Nanobody mutations against serine O-acetyltransferase

The target is serine O-acetyltransferase from the Terrabacteria group.

Target sequence: MDKKTLKEVLAMERKLYGVGRTSDYVKKKVLLDHDYLLYNYMKQLRKVEYYCDKNKLLFEFYQRRKNKLGAKLGITIWHNCTAEGLRIWHYGSVVVNGHAKVGKNCQLHGENCIGNKGSFDQAAPVIGDNVDIGIGAKVIGDIYIANNVKIGANAVVTKSCYKEGATLVGIPAREI

Starting nanobody, numbered sequentially rather than by an antibody scheme: EVQLVESGGGLVQAGGSLRLSCVASGITQRPYRMAWYRQPPGNERDWVATIDGSKIEYADSVKGRFTVSRDNAKNTLYLQMNSLEPEDTATYYCWDVKYMIWGQGTLVTVSS

The predicted pose of the binder on its target:
């Protein structure tokens, strides 16, 4: 990621979180609005991704800021696991495993886990673009989720879905 | 740079056969999880088949007619298409899950 790309991603995500206008940003910052807090988390995450191979001190600075805010919000997302345009709608427990890959413009509605099956070195999910992950949904294991899939609230997805645009619901999740 | 190149498409009469190839280049590890998709003219892209390690799965519309195989020495994925129907007319793409990349596609036209 170069500096131009970082600026473009930050600007796009700021708009995505409803804090693109300075007036909205300032108002939501003063009120500690959840969109401000969530964007601020994403900003730290993208800064970590930019500096991780460029400047050790700045990498550690932004990593500390990300972790501090993450502890308050209940969010644990490793750097270099999520493509641009990730929209987190609600804080609370949101976990994205360091071996996961999440495509562009995905949505996490909150109370989500994208992780392995509890073994510390196993591969985690690969999630395509434009995947909408409902509140409380879990995506677990060495599985692939195709582009444009919608995952219903509280669904537990443990099998791959290669059908683009499918809707998955239930425990265990099944296509409807 | 990792690239996928599909080939083997063309015009074939209904009931005929074609074999598509997808060659992976610029990789440091053999592709483990790959899929075939197709996009009929004017329609959305449909899943066709997947190879995931040793497990192979097919869409219901192609079961019994299409067969996926792999040549690990050539880093090549194959799609053998038999008993072709006009509804199989589409641009066929291969997809690599690890690298999250598509090939350019190869056009298959099945005439009635």
């Amino acid at each position: 990621m170069d500096k131009k790309t970082l600026k473009e991603v930050l600007a796009m995500e700021r708009k995505l979180y409803g804090v693109g206008r300075t007036s909205d940003y300032v108002k939501k910052k003063v009120l500690l609005d959840h969109d401000y807090l969530l964007y601020n988390y994403m900003k730290q995450l993208r800064k970590v991704e930019y500096y991780c191979d460029k400047n050790k001190l700045l990498f550690e600075f932004y990593q500390r800021r990300k972790n501090k805010l993450g502890a308050k919000l209940g969010i644990t997302i490793w750097h270099n696991c999520t493509a641009e345009g990730l929209r987190i709608w609600h804080y609370g427990s949101v976990v994205v495993n360091g071996h996961a890959k999440v495509g562009k413009n995905c949505q996490l509605h909150g109370e989500n886990c994208i992780g392995n099956k509890g073994s510390f070195d196993q591969a985690a999910p690969v999630i395509g673009d434009n995947v909408d992950i409902g509140i409380g949904a879990k995506v677990i294991g060495d599985i692939y989720i195709a582009n444009n899939v919608k995952i219903g609230a509280n669904a537990v997805v443990t099998k791959s879905c290669y059908k683009e645009g499918a809707t998955l619901v239930g425990i265990p999740a099944r296509e409807i | 740079e990792v690239q996928l190149v599909e080939s083997g498409g063309g015009l074939v009469q209904a009931g005929g056969s074609l074999r598509l190839s997808c060659v992976a280049s610029g990789i440091t590890q053999r592709p483990y999880r790959m899929a075939w998709y197709r996009q009929p003219p004017g329609n959305e892209r449909d899943w066709v088949a997947t190879i995931d390690g040793s497990k192979i799965e097919y869409a219901d519309s192609v079961k019994g007619r299409f067969t996926v195989s792999r040549d690990n020495a050539k880093n090549t994925l194959y799609l053998q298409m038999n008993s072709l129907e006009p509804e199989d007319t589409a641009t066929y793409y291969c997809w690599d899950v690890k690298y999250m990349i598509w090939g350019q596609g190869t056009l298959v036209t099945v005439s009635s």

All structures and effects on binding described here come from a structure prediction model, and none has been measured in the laboratory.

The first design carries R33H in CDR1 and is predicted to bind better than the starting nanobody. The original Arg33 forms a salt bridge with target Asp142, hydrogen bonds to that residue's backbone and lies against target Tyr162. His33 gives up Asp142 and engages only Tyr162, adding a hydrogen bond to the existing packing. Elsewhere in the binder, Lys98 in CDR3 picks up a salt bridge with Asp142, while Ala35 loses its contact with Tyr162. A plausible reading is that a compact, polar ring suits the target tyrosine, and that releasing the aspartate costs little when another residue can pair with it. The R33H design becomes the baseline, the design on which further mutations are made and against which they are compared.

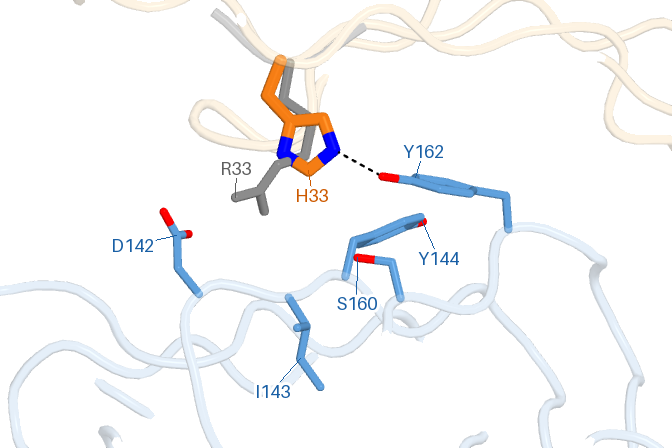
R33H beside target Asp142, Tyr144 and Tyr162, with the old side chain in gray, the new one in orange and target residues in blue. Each close-up shows one of several predicted models, with close polar atoms joined by dashes; the description keeps to bonds found in a majority of the models.

The next design combines T50D in CDR2 with V97N, K98L and Y99K in CDR3, and is predicted to bind far worse. In the baseline, binder Thr50 rests against target Tyr162, and binder Val97 against target Val126 and Tyr144. Binder Lys98 supplies the salt bridge to target Asp142 and a backbone hydrogen bond to target Lys101, which binder Tyr99 only grazes. The model cannot place the mutant reliably, so its contacts are unknown. Polar groups at two packing positions, a missing salt bridge and a new positive charge near Lys101 could all contribute, but their effects cannot be separated. None of the four is kept.

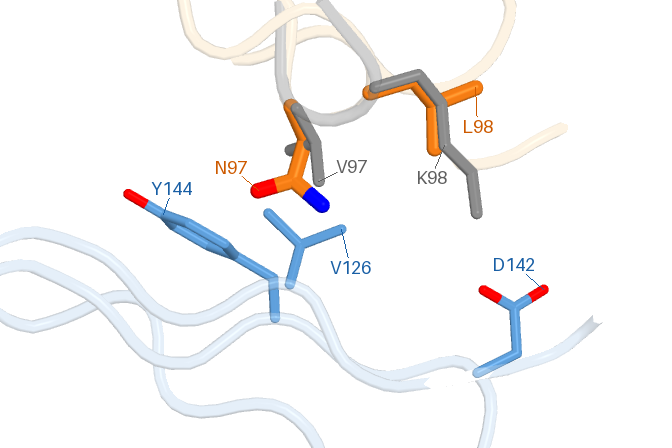
K98L and V97N, overlaid on the baseline pose, with target Val126, Asp142 and Tyr144.

Q29G, in CDR1, is expected to reduce affinity. Neither the glutamine nor the glycine is in stable contact with the target, yet the salt bridge between binder Lys98 and target Asp142 disappears. Glycine allows a backbone more freedom, so a looser CDR1 might disturb CDR3 indirectly, although the contacts do not show how. The baseline keeps Gln29.

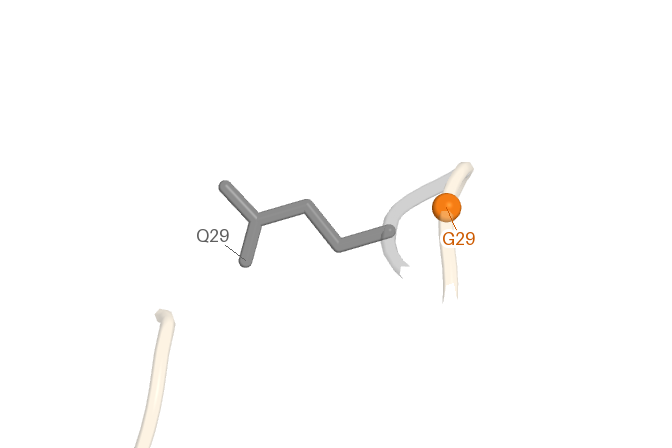
Q29G in the binder, with no target residue close enough to be drawn.

K98W, in CDR3, is predicted to destabilize the complex. The backbone hydrogen bond to target Lys101 survives, and the indole ring adds packing against Lys101 and target Val126. Tryptophan has no charge, however, and the salt bridge to target Asp142 is gone. The added nonpolar contact apparently does not repay that loss in a binder whose position 33 no longer reaches the aspartate. Lys98 stays.

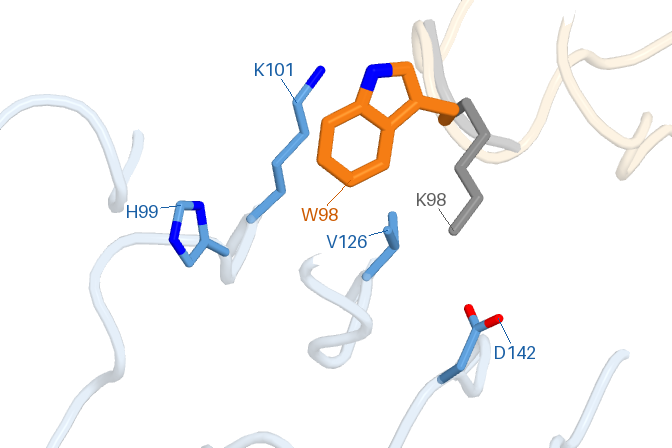
K98W among target His99, Lys101, Val126 and Asp142.

Made together, H33F, V97W, K98D and M100K are predicted to be strongly deleterious. No dependable arrangement of the complex emerges, so any explanation rests on what the replaced binder residues do in the baseline. Phe33 cannot make the histidine's hydrogen bond to target Tyr162, and Trp97 is much bulkier than the valine that fits against target Val126 and Tyr144. Asp98 reverses the charge that pairs with target Asp142, and Lys100 introduces a positive charge where methionine lies along target Lys101 and Val126. Any of these could matter, and the design singles out none. The baseline is unchanged.

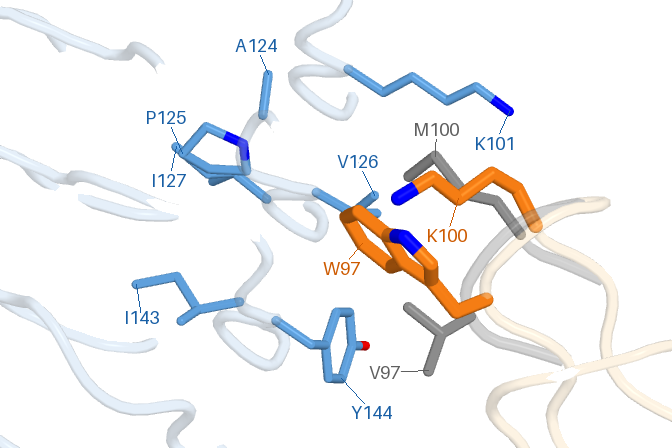
V97W and M100K, overlaid on the baseline pose, with target Lys101, Val126, Tyr144 and their neighbors.

With the single mutation H33L, the nanobody is predicted to bind far worse. Binder His33 both hydrogen bonds to target Tyr162 and lies against it, whereas the leucine design has no binding mode that the model can settle on. Leucine is roughly similar in size but has neither a flat ring nor a polar group, which suggests that nonpolar bulk is not enough here. Arginine and histidine, which both support a defined complex, each make a hydrogen bond to the target from this position. His33 is retained.

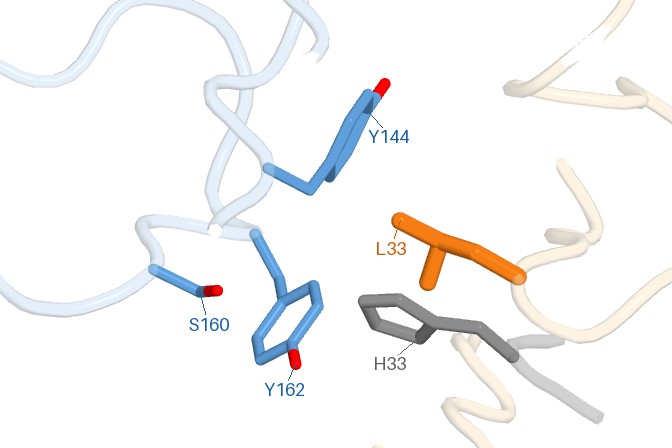
H33L with target Tyr144, Ser160 and Tyr162.

Y99V, in CDR3, is predicted to be neutral. Binder Tyr99 makes only glancing contact with target Lys101, and the smaller valine makes no lasting contact at all. Although it sits between residues that engage the target, the aromatic ring seems to contribute little. The mutation is not carried forward.

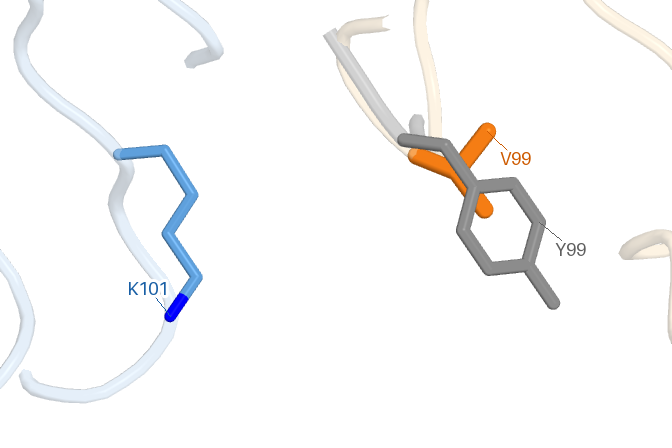
Y99V near target Lys101.

D52Q, in CDR2, is expected to enhance affinity. Binder Asp52 only brushes target Tyr162, whereas Gln52 hydrogen bonds to both the backbone and the side chain of target Asp142. Binder Tyr32 also gains a hydrogen bond to Asp142, and the salt bridge from binder Lys98 is lost. The likely benefit is that a carboxylate, which would repel the target aspartate, gives way to a longer, neutral amide able to donate hydrogen bonds to it. The Lys98 salt bridge thus appears dispensable once Asp142 has other partners. This design, with R33H and D52Q, becomes the baseline.

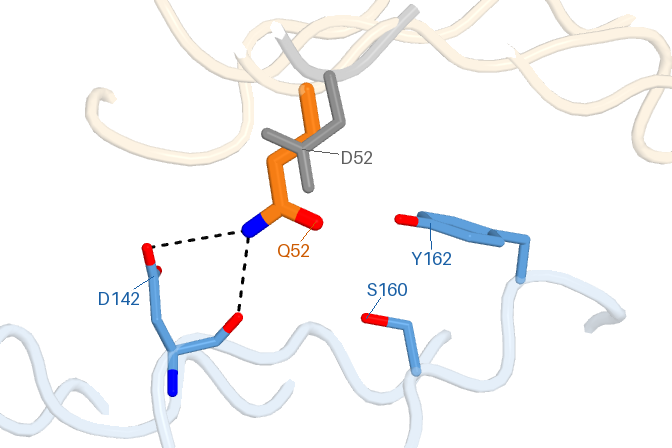
D52Q with target Asp142, Ser160 and Tyr162.

S54D, also in CDR2, leaves predicted binding about the same. Neither serine nor aspartate holds a contact with the target from this position. The added negative charge is presumably tolerated because it lies away from the interface. The baseline continues with Ser54.

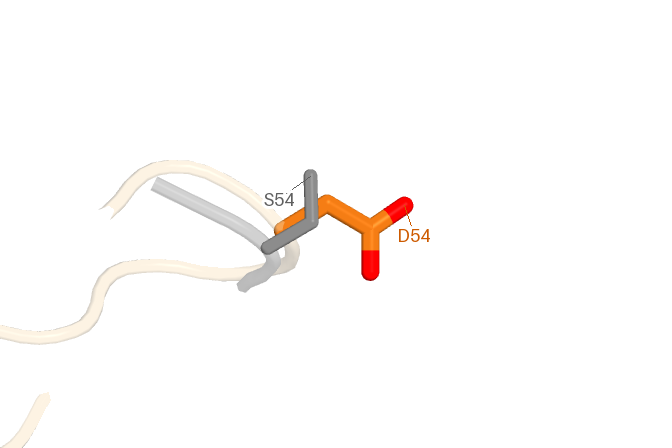
S54D in the binder, with no target residue within drawing range.

Q29G, now made on the baseline containing Gln52, is predicted to be neutral. As before, binder position 29 stays clear of the target with either residue. The earlier penalty came with the loss of the salt bridge from binder Lys98, which this baseline already lacks, and that may be why the outcomes differ. The effect of a mutation can depend on the background in which it is made. Gln29 remains.

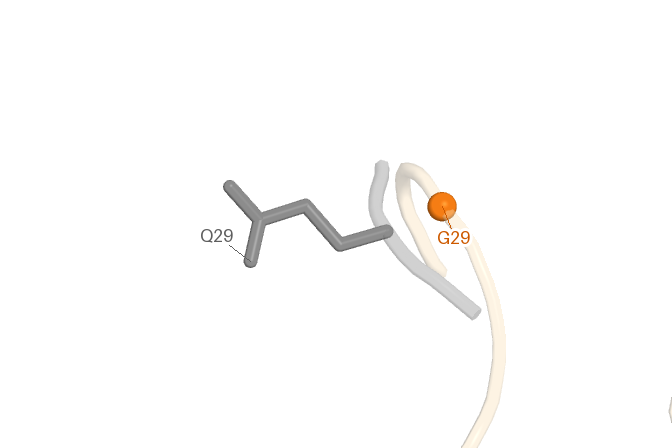
Q29G in the Gln52 background, with no target residue near enough to show.

Y99L is expected to have little effect on affinity. In this baseline binder Tyr99 has no persistent contact with the target, and leucine creates none. Together with the valine result, this suggests that the position is indifferent to whether its side chain is aromatic or aliphatic. Tyr99 is left in place.

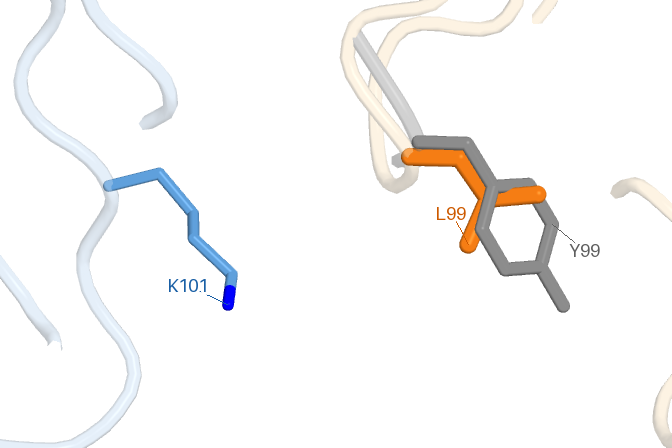
Y99L near target Lys101.

The design with Y32P in CDR1 is predicted to bind about as well as the baseline. Proline removes the hydrogen bond from binder Tyr32 to target Asp142 and offers no contact in return. That bond seems to be worth little, perhaps because binder Gln52 already serves the same aspartate. A hydrogen bond seen in a model is not necessarily one on which the complex depends. The proline is not adopted.

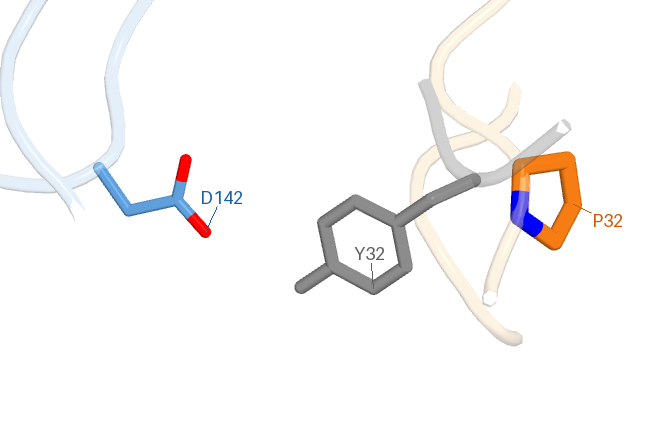
Y32P with target Asp142.

Y32D, Q52H, S54D and M100I, spread across all three CDRs, are together predicted to be beneficial. Binder Asp32 loses the tyrosine's hydrogen bond to target Asp142. Binder His52 keeps a hydrogen bond to the Asp142 side chain and lies against that residue, but lacks the glutamine's bond to its backbone. Binder Asp54 stays off the target, and Ile100 takes over the methionine's contacts with target Lys101 and Val126. Hydrogen bonds are also lost between binder Trp95 and target Tyr144, and between the backbone of binder Lys98 and target Lys101.

With mostly losses on view, the contacts do not readily explain the gain. Histidine and isoleucine are less flexible than the residues they replace and may fit at a lower cost in mobility, but neither mutation is tested alone. S54D and the removal of Tyr32 by proline are each neutral on the previous baseline, which does not settle what those positions do in combination. All four mutations pass into the new baseline.

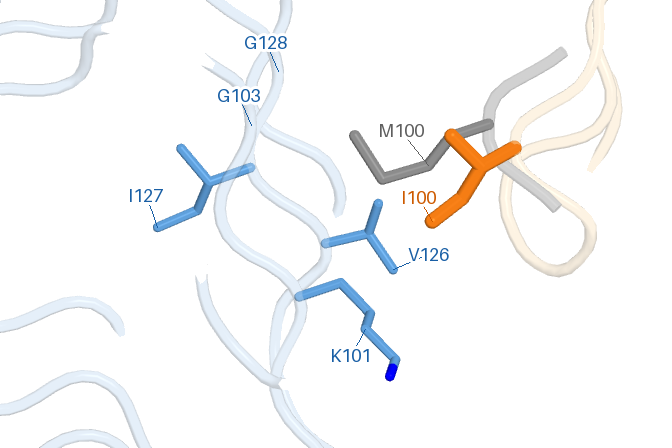
M100I with target Lys101, Val126 and neighboring residues.

I100R, in CDR3, is predicted to make little difference to binding. Like isoleucine, binder Arg100 lies against target Lys101 and Val126, although it brings its positive charge close to that of the lysine. Its long aliphatic stem probably preserves enough packing to make the repulsion tolerable. The baseline keeps Ile100.

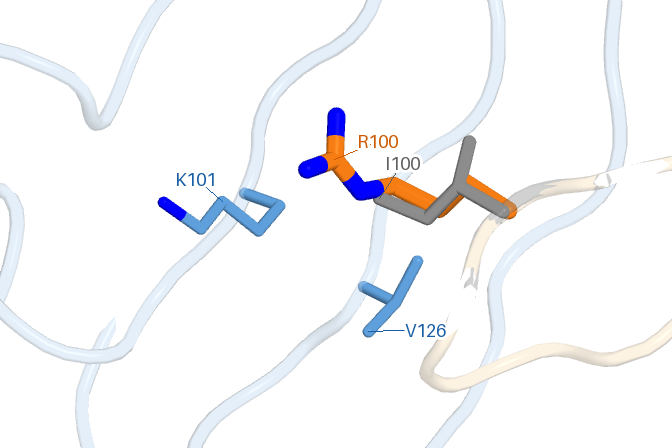
I100R with target Lys101 and Val126.

At the same position, I100E is predicted to bind worse. Binder Glu100 still contacts target Lys101 and Val126, but no salt bridge forms with the lysine despite the opposite charges. One possibility is that glutamate, with a shorter nonpolar stem than arginine, holds its charge too near the valine and sheds water without gaining a partner. Across methionine, isoleucine, arginine and glutamate, nonpolar surface seems a better guide than charge matching. Ile100 is again retained.

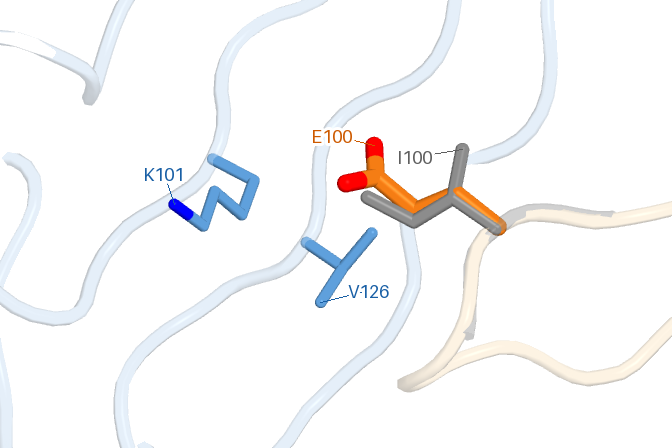
I100E with target Lys101 and Val126.

E57T, in CDR2, is expected to reduce affinity sharply. Binder Glu57 has only marginal contact with target Tyr162, yet with threonine there the model no longer positions the nanobody with any certainty. The contacts do not account for so large an effect. The glutamate might support the local structure or the charge balance of the binding face, but that is conjecture. Glu57 stays.

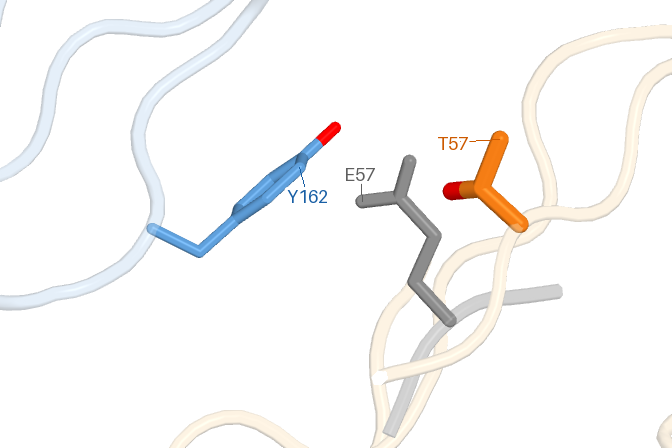
E57T near target Tyr162.

The best design overall differs from the starting nanobody by Y32D, R33H, D52H, S54D and M100I. It is predicted to bind far better than the start, and its interface is modelled with confidence.

Final sequence: EVQLVESGGGLVQAGGSLRLSCVASGITQRPDHMAWYRQPPGNERDWVATIHGDKIEYADSVKGRFTVSRDNAKNTLYLQMNSLEPEDTATYYCWDVKYIIWGQGTLVTVSS

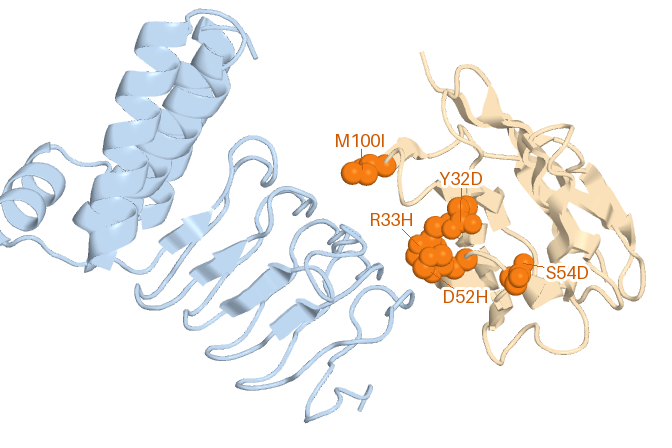
The whole final complex, with the target in pale blue, the binder in pale orange and the side chains that differ from the start as orange spheres.

The predictions favor a binder that meets target Tyr162 and Asp142 with hydrogen bonding side chains. Histidine is the preferred residue among those tried at binder position 33, where it offers Tyr162 both a ring and a hydrogen bond, while binder Trp47 and Thr50 add packing around the same tyrosine. At binder position 52, a donor for Asp142 is favored over aspartate, whether glutamine or, as part of a combination, histidine. The framework contributes as well: binder Tyr37 hydrogen bonds to the backbone of Tyr162 and contacts target Glu164, which forms a salt bridge with binder Arg45. These framework contacts appear in both the starting and final models, though no mutation tests them.

Against target Val126, Tyr144 and Lys101, the predictions favor nonpolar packing from CDR3, supplied by binder Trp95, Val97 and Ile100. Binder positions 32, 54 and 99 tolerate the substitutions tried, and position 29 tolerates glycine in one background but not in the other. The models disfavor leucine at binder position 33, glutamate at 100, threonine at 57, and removing Lys98 while it is the only partner of target Asp142. They also disfavor both combinations that replace Val97 and Lys98 along with other contact residues.